The target is a DnaA N-terminal domain-containing protein from an unclassified Bosea, and the sequence used here may be just one domain of it. The binding site is largely helical, with contributions from loops and a short strand near the N-terminus.

Target sequence: MAVVPWYDEDDFADLLAIGGHDTDPRQSYQIWYRSAMQSVDDLLRAGNAVAFVTIKPQAYVTWLAGRENTPEMRRRYAEHLATEPREKADAAEANRLG

Starting binder, a 123-residue nanobody: QVQLQESGGGLVQAGGSLRLSCAASERTFSDYDFGWFRQAPGREREFLAQIFVSIDETYYAESVKDRTTISRDNAKNTVYLEMNNLNADDTGIYFCAADKFDIFALTPEFDYWGQGTQVTVSS

The two are predicted to dock like this:
């Protein structure tokens, strides 16, 4: 199972604004999106199953807790979300209803 | 593991054009995005153009986009830069660079660089 990070277009500018080694403001969402889709295609051709994980900037910054915004930390966060997405969704639903 | 060698530099008259080549080792040419940069003495290295070899897309720095073309020839494992309407500010060392895409990266981080080729624009 390969975990693949996903960013909504509206969130992409916020993600770059966190700062870090790879947050050059010249990168556009469309260039990232096309490159990400090619990477997913390469993973599938290599025989991997793929799980998409949407990364929301505010939740990610909270999880970072002052640590540096790096590709490795985004990988760790995506893997963290992949192990807990149902549990977080259920908790959020319960809080809204209570 | 990619090795890069630029060529095609030299003296060019103002208003003229440059055409540079970057030969890449053949081992995994299709696994890399390529970029062109330049550096004038006493200035920071400047991004010019990028070609996304996997998706055949291009991206240009705003300052040069109207007179610059990046392209590739897969049969020769070679990336090209063409720039027209040159002026003295275009003088510098031009570098080819390669980036192996990481899906967790937000922007390219070019890890492999050629030695560069000098371009001098005379008035």
């Amino acid at each position: 199972m390969a975990v693949v990070p996903w960013y909504d277009e509206d969130d992409f500018a916020d993600l770059l604004a966190i700062g870090g080694h790879d947050t050059d403001p010249r990168q556009s969402y469309q260039i990232w999106y096309r490159s990400a889709m090619q990477s997913v295609d390469d993973l599938l051709r290599a025989g991997n199953a793929v799980a998409f994980v949407t990364i929301k900037p505010q939740a990610y910054v909270t999880w970072l807790a002052g640590r540096e915004n790096t590709p490795e930390m985004r990988r760790r966060y995506a893997e963290h979300l992949a192990t807990e997405p149902r549990e977080k969704a259920d908790a959020a639903e319960a809080n809204r209803l209570g | 593991q990619v090795q890069l060698q630029e060529s095609g530099g030299g003296l060019v008259q103002a208003g003229g054009s440059l055409r540079l080549s970057c030969a890449a080792s053949e081992r995994t040419f299709s696994d890399y995005d390529f970029g062109w940069f330049r550096q004038a003495p006493g200035r920071e290295r400047e991004f010019l153009a990028q070609i996304f070899v996997s998706i055949d897309e291009t991206y240009y720095a705003e300052s040069v986009k109207d007179r610059t073309t990046i392209s590739r020839d897969n049969a020769k494992n070679t990336v090209y830069l063409e720039m027209n309407n040159l002026n003295a500010d275009d003088t510098g060392i031009y570098f080819c660079a390669a980036d192996k895409f990481d899906i967790f990266a937000l922007t390219p981080e070019f890890d492999y660089w050629g030695q560069g080729t000098q371009v001098t624009v005379s008035s």

All structures and binding effects described here are computed, and none has been measured. Residues are numbered sequentially along each chain, without an antibody numbering scheme. Every swap is made in the binder, and each design is built on and compared with the best so far, called the reference.

At the start, the binder's CDR2 lies against the target helix bearing Ile31, Arg34 and Gln38. Its CDR3 reaches the target's N-terminal strand, the loop around Asp22 and the helix bearing Arg74.

## Design 1: positions 55 and 104

With p.Ile55Thr + p.Phe104Ile, the nanobody is predicted to bind far worse. In the reference, Ile55 of CDR2 rests against target Arg34 and Gln38, while Phe104 of CDR3 sits among target Pro5, Pro71, Arg74 and Arg75. The variant has no reliable pose. Both swaps remove nonpolar surface, which may explain the loss, but their effects cannot be separated.

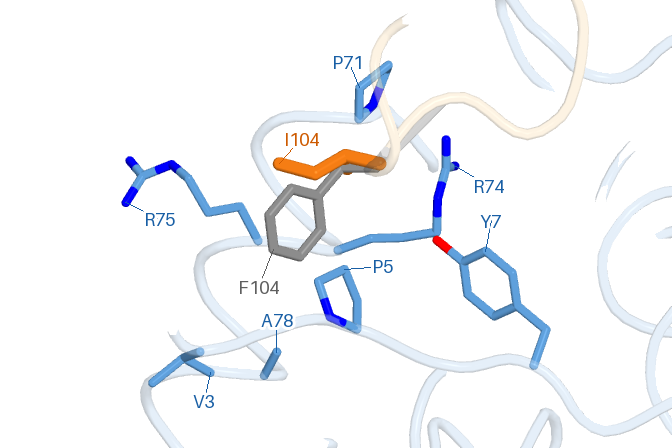
The p.Phe104Ile swap near target Pro5, Pro71, Arg74 and Arg75, with the old side chain gray, the new one orange and target residues blue. Throughout, dashed lines are the polar contacts of just the one model drawn; the description keeps to bonds found in a majority of the models.

## Design 2: positions 52 and 103

The pair p.Phe52Thr + p.Ile103Val is predicted to be neutral. In CDR2, Thr52 gives up the phenylalanine's contact with target Ile31 and only grazes Ser35. In CDR3, Val103 keeps target Pro5 and Ala36, loses Val4 and Ser39, and gains a backbone hydrogen bond to Trp32. Binder Leu106 also picks up target Phe12. Gains and losses may cancel, and the reference stays.

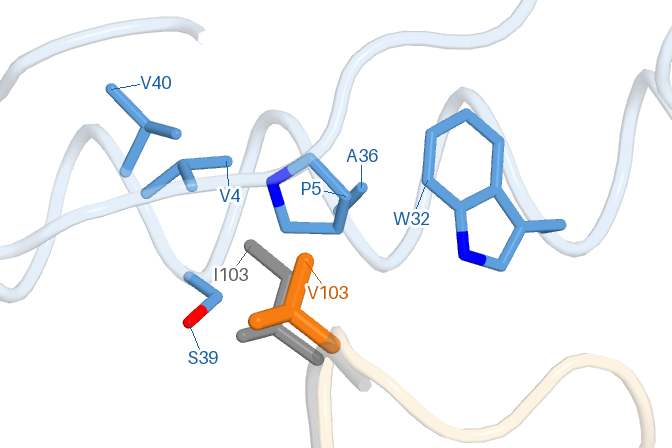
The p.Ile103Val swap with target Val4, Pro5, Trp32, Ala36 and Ser39.

## Design 3: position 102

Predicted affinity decreases with p.Asp102Val. The CDR3 aspartate only brushes target Pro71, and the variant cannot be placed with confidence, so the contacts do not explain the loss. The aspartate might help shape the loop.

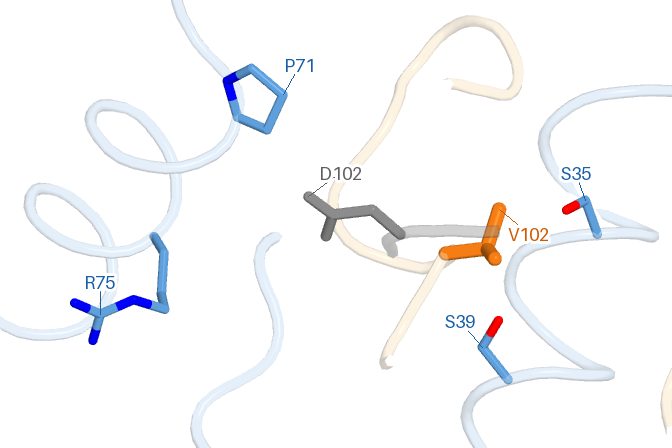
The p.Asp102Val swap with target Ser35, Ser39, Pro71 and Arg75.

## Design 4: position 57

The swap p.Glu57Val is predicted to be deleterious. Glu57 in CDR2 lies against target Arg34 and forms a salt bridge with it. The variant's pose is uncertain, but a short, uncharged valine cannot make that bridge, a likely reason for the loss.

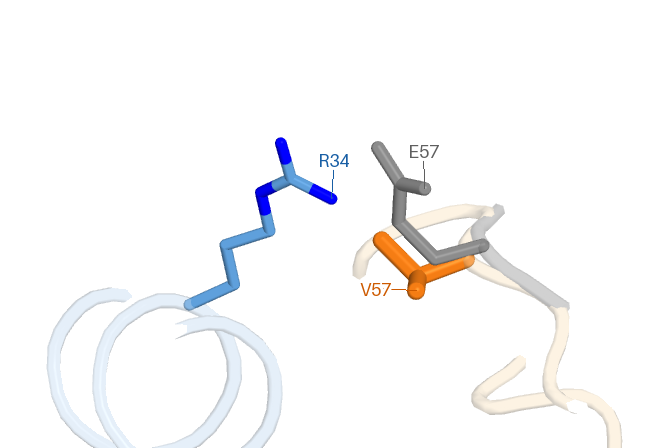
The p.Glu57Val swap beside target Arg34, with the variant laid onto the reference pose.

## Design 5: position 106

After p.Leu106Phe, predicted affinity is about the same. Like the leucine, this CDR3 phenylalanine contacts target Tyr7, Leu15, Leu16 and Arg74. It adds Phe12 but loses backbone hydrogen bonds to Asp22 and Gln27. Binder Ile103 meanwhile trades contact with target Ser39 for a backbone bond to Trp32. This mostly hydrophobic patch appears to accept either side chain, and leucine stays.

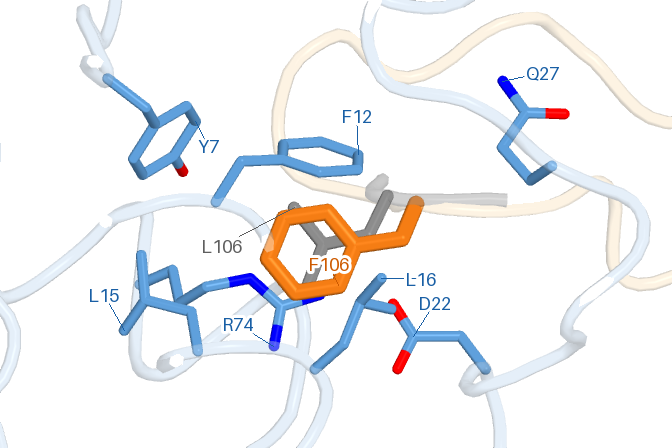
The p.Leu106Phe swap among target Tyr7, Phe12, Leu15, Leu16 and Arg74.

## Design 6: position 57

The modelled interaction gets weaker with p.Glu57Tyr. No dependable pose emerges to replace the glutamate's salt bridge with target Arg34. An aromatic ring can stack on arginine, but both tyrosine and valine fall short here, suggesting that the negative charge matters.

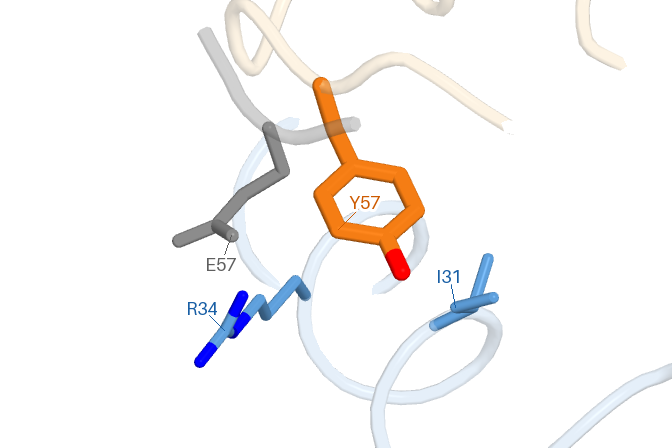
The p.Glu57Tyr swap near target Ile31 and Arg34.

## Design 7: positions 104 and 106

Combining p.Phe104Pro + p.Leu106Phe is predicted to be strongly deleterious. The complex is too uncertain for new contacts to be read. Since p.Leu106Phe alone is predicted to be neutral, suspicion falls on the proline. It removes the ring lying between target Pro5 and Arg74, and it constrains a backbone that hydrogen-bonds to Arg74 in the reference.

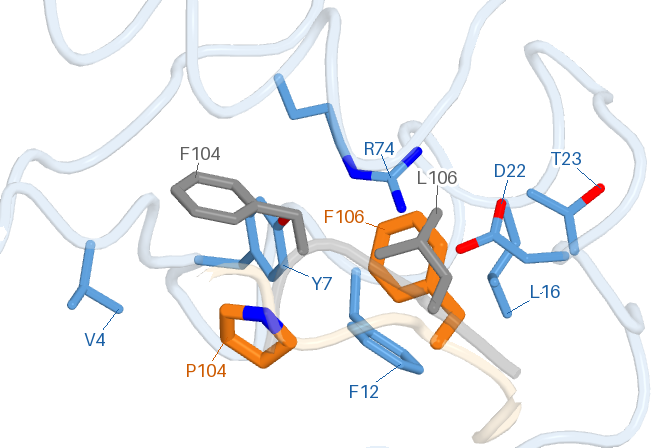
The p.Phe104Pro + p.Leu106Phe swaps with target Val4, Tyr7, Phe12, Leu16 and Arg74.

## Design 8: positions 104 and 107

The design carrying p.Phe104Trp + p.Thr107Ile is predicted to bind far better. Trp104 retains the phenylalanine's contacts and the backbone bond to target Arg74, and its larger ring also reaches Val3, Val4 and Ala78. Further along CDR3, Ile107 abandons the threonine's hydrogen bonds to target Asp22 and its neighboring contacts, settling against His21.

The pose shifts too. Binder Tyr59 meets target Gln27, and binder Phe101 and Ile103 engage target Trp32, while Ile103 leaves Ser39 and Leu106 loses its backbone bonds. Broader nonpolar packing plausibly outweighs the lost hydrogen bonds, although neither swap can be credited alone. This design becomes the reference.

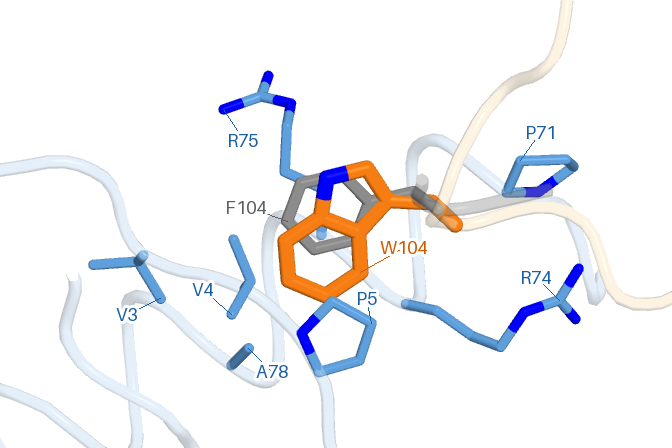
The p.Phe104Trp swap among target Val3, Val4, Pro5, Pro71, Arg74, Arg75 and Ala78.

## Design 9: positions 52 and 107

Predicted affinity increases with p.Phe52Leu + p.Ile107Leu. Leu52 preserves the contact with target Ile31 using a smaller side chain. Leu107 keeps target His21 and adds Leu16 and Thr23, perhaps because leucine branches farther from the backbone than isoleucine. The swaps are not tested separately, and both enter the reference.

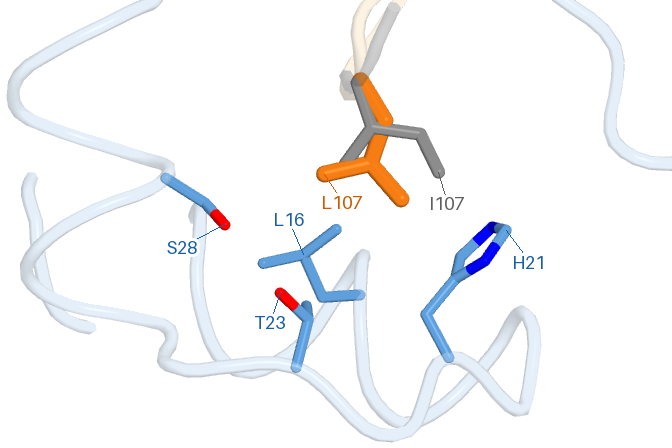
The p.Ile107Leu swap with target Leu16, His21, Thr23 and Ser28.

## Design 10: positions 57 and 101

With p.Glu57Trp + p.Phe101Thr, the modelled interaction gets much weaker. Trp57 lies against target Ile31 and Arg34 but makes no salt bridge. In CDR3, Phe101 covers target Trp32, Ser35, Ala36 and Ser39, whereas threonine just skims Ser39. Binder Ile103 also loses target Trp32, and Tyr59 loses Gln27. Some earlier contacts return, including the backbone bonds of binder Leu106, but apparently cannot make up for losing both the charge pair and the ring.

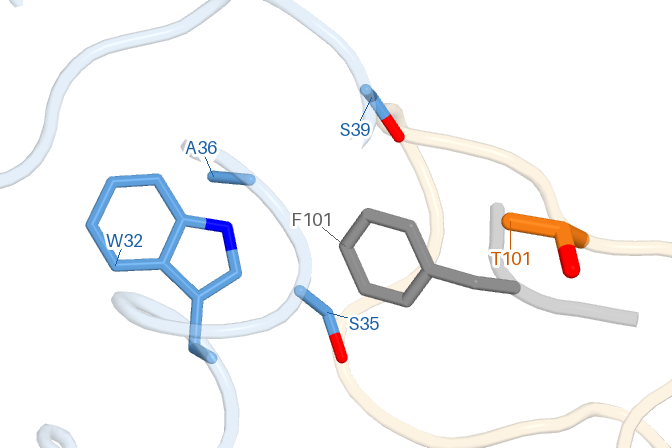
The p.Phe101Thr swap facing target Trp32, Ser35, Ala36 and Ser39.

## Design 11: positions 59 and 102

A large drop in predicted affinity follows p.Tyr59Arg + p.Asp102Glu. In the reference, Tyr59 of CDR2 rests on target Gln27 and Ile31, and Asp102 hardly meets the target. The variant's placement is unreliable. Replacing a packed ring with a flexible, charged chain could be costly, but the longer acid at 102 may also contribute.

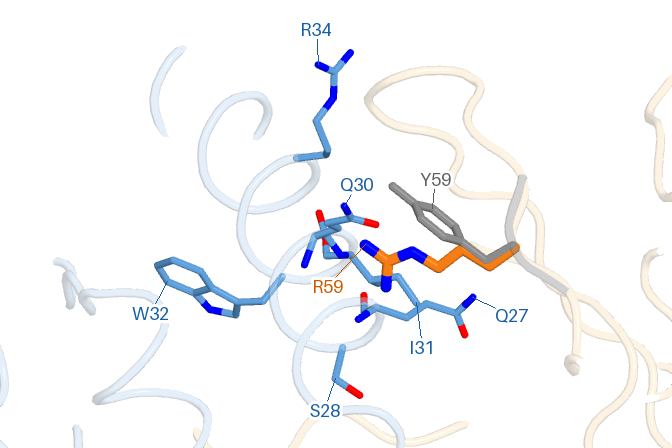
The p.Tyr59Arg swap near target Gln27, Gln30, Ile31 and Arg34, with the variant laid onto the reference pose.

## Design 12: position 54

The single swap p.Ser54Lys is predicted to be beneficial. Ser54 in CDR2 touches target Gln38, while the longer, positive lysine reaches target Asp42 and forms a salt bridge. That charge pair is the likely source of the gain, and Lys54 joins the reference.

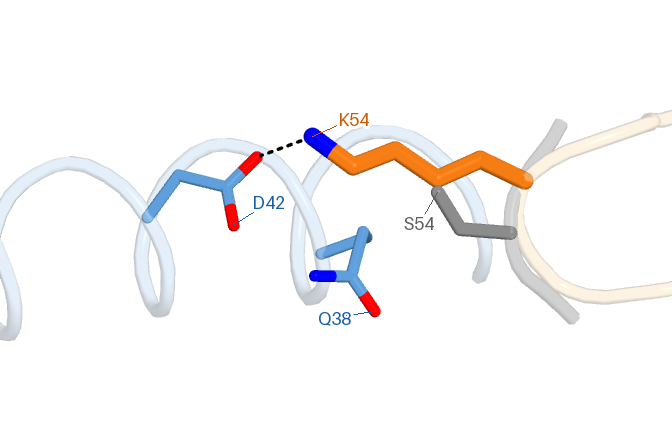
The p.Ser54Lys swap with target Gln38 and Asp42.

## Design 13: positions 59 and 103

The variant p.Tyr59Phe + p.Ile103Leu is predicted to bind worse. Phe59 keeps the tyrosine's contacts with target Gln27, Gln30 and Ile31. Leu103 exchanges packing against target Trp32 for Ser39, while retaining the backbone bond to Trp32. These small differences do not clearly explain the result, and either the missing hydroxyl or the altered branching could matter.

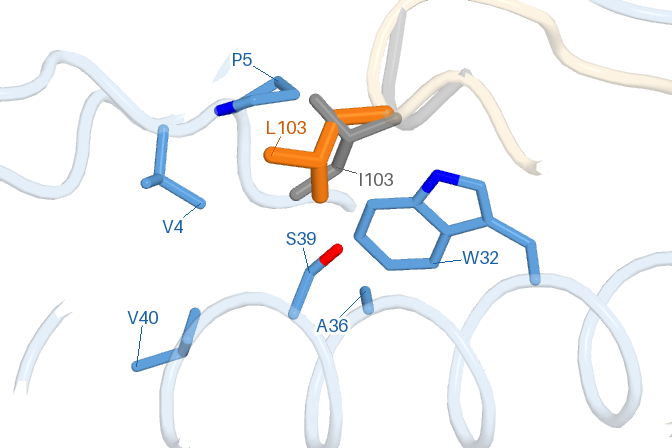
The p.Ile103Leu swap with target Val4, Pro5, Trp32, Ala36 and Ser39.

## Design 14: positions 52 and 59

Predicted affinity decreases sharply with p.Leu52Asn + p.Tyr59Ala. Asn52 hydrogen-bonds to target Ser35 instead of packing against Ile31, and Ala59 scarcely reaches Gln27 and Ile31. Binder Tyr60, in the framework, loses its backbone bond to target Gln27, and Leu107 loses Thr23. Together the swaps strip much of the cover from target Ile31, which the new polar contact probably cannot offset.

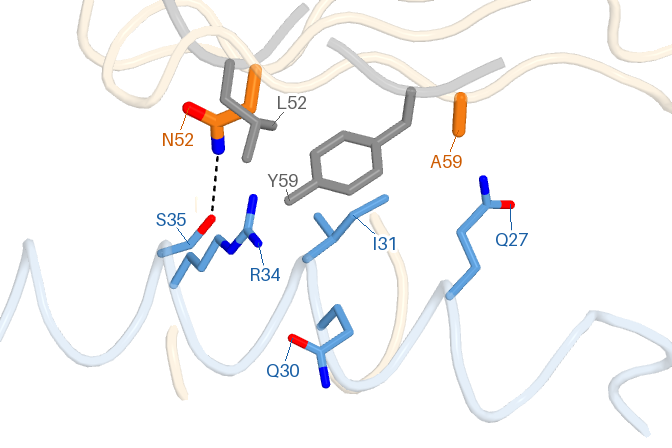
The p.Leu52Asn + p.Tyr59Ala swaps along target Gln27, Gln30, Ile31, Arg34 and Ser35.

## Design 15: position 59

On its own, p.Tyr59Arg is predicted to be strongly deleterious. Arginine still contacts target Gln27 and Ile31 but loses Gln30, and the backbone bond from binder Tyr60 to target Gln27 disappears. The tyrosine ring seems to fit this helix better, and a positive charge near target Arg34 may add a penalty. This swap could therefore account for much of the loss in design 11.

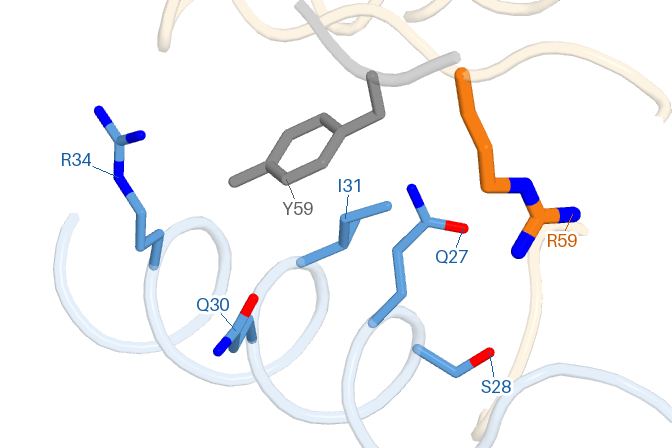
The p.Tyr59Arg swap with target Gln27, Gln30, Ile31 and Arg34.

## Design 16: position 103

The modelled interaction gets weaker with p.Ile103Val. Valine keeps target Pro5, Trp32 and Ala36 and the backbone bond, but, being one carbon shorter, no longer reaches Val4. The same swap belongs to a pair predicted to be neutral in design 2. There it has a partner swap and gains the Trp32 bond, which the present reference already has, so the cost of shortening may have been masked.

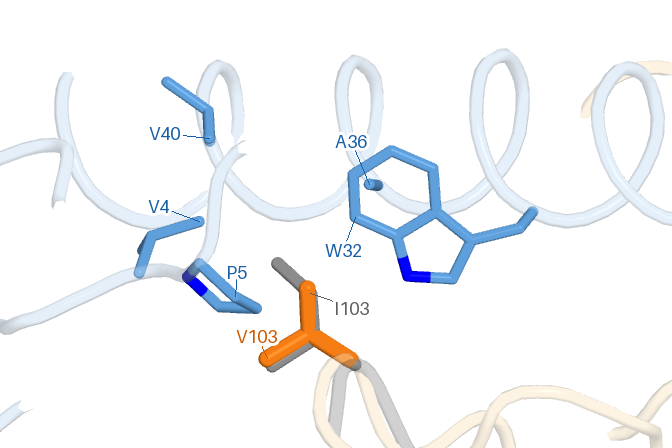
The p.Ile103Val swap among target Val4, Pro5, Trp32, Ala36 and Val40.

## What the predictions favor

The best design overall is design 12, which carries p.Phe52Leu + p.Ser54Lys + p.Phe104Trp + p.Thr107Leu. It is predicted to bind far better than the starting nanobody, and its interface is modelled with confidence.

Final sequence: QVQLQESGGGLVQAGGSLRLSCAASERTFSDYDFGWFRQAPGREREFLAQILVKIDETYYAESVKDRTTISRDNAKNTVYLEMNNLNADDTGIYFCAADKFDIWALLPEFDYWGQGTQVTVSS

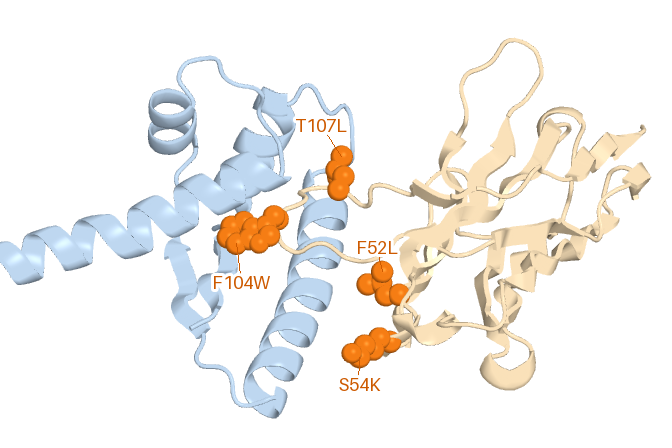
The final complex, with the target pale blue, the binder pale orange and side chains that differ from the start as orange spheres.

In CDR3, the predictions favor broad hydrophobic packing. The best combination has tryptophan at 104, spanning the target's N-terminal strand and Arg74 helix, and leucine at 107 against target Leu16, His21 and Thr23. It keeps phenylalanine at 101 over target Trp32 and isoleucine at 103 to reach Val4. Position 106 accepts leucine or phenylalanine in the starting background.

In CDR2, they favor complementary charges, with Lys54 facing target Asp42 and Glu57 facing target Arg34. Alongside these, binder Leu52 and Tyr59 cover target Ile31, and binder Ile55 lies against target Arg34 and Gln38.

The swaps to avoid are those that remove the charge at 57, put arginine at 59, or put valine at 102 or, in the final background, 103. Designs that give up the ring at 59, 101 or 104 all have much lower predicted affinity, though most of that evidence comes from paired swaps.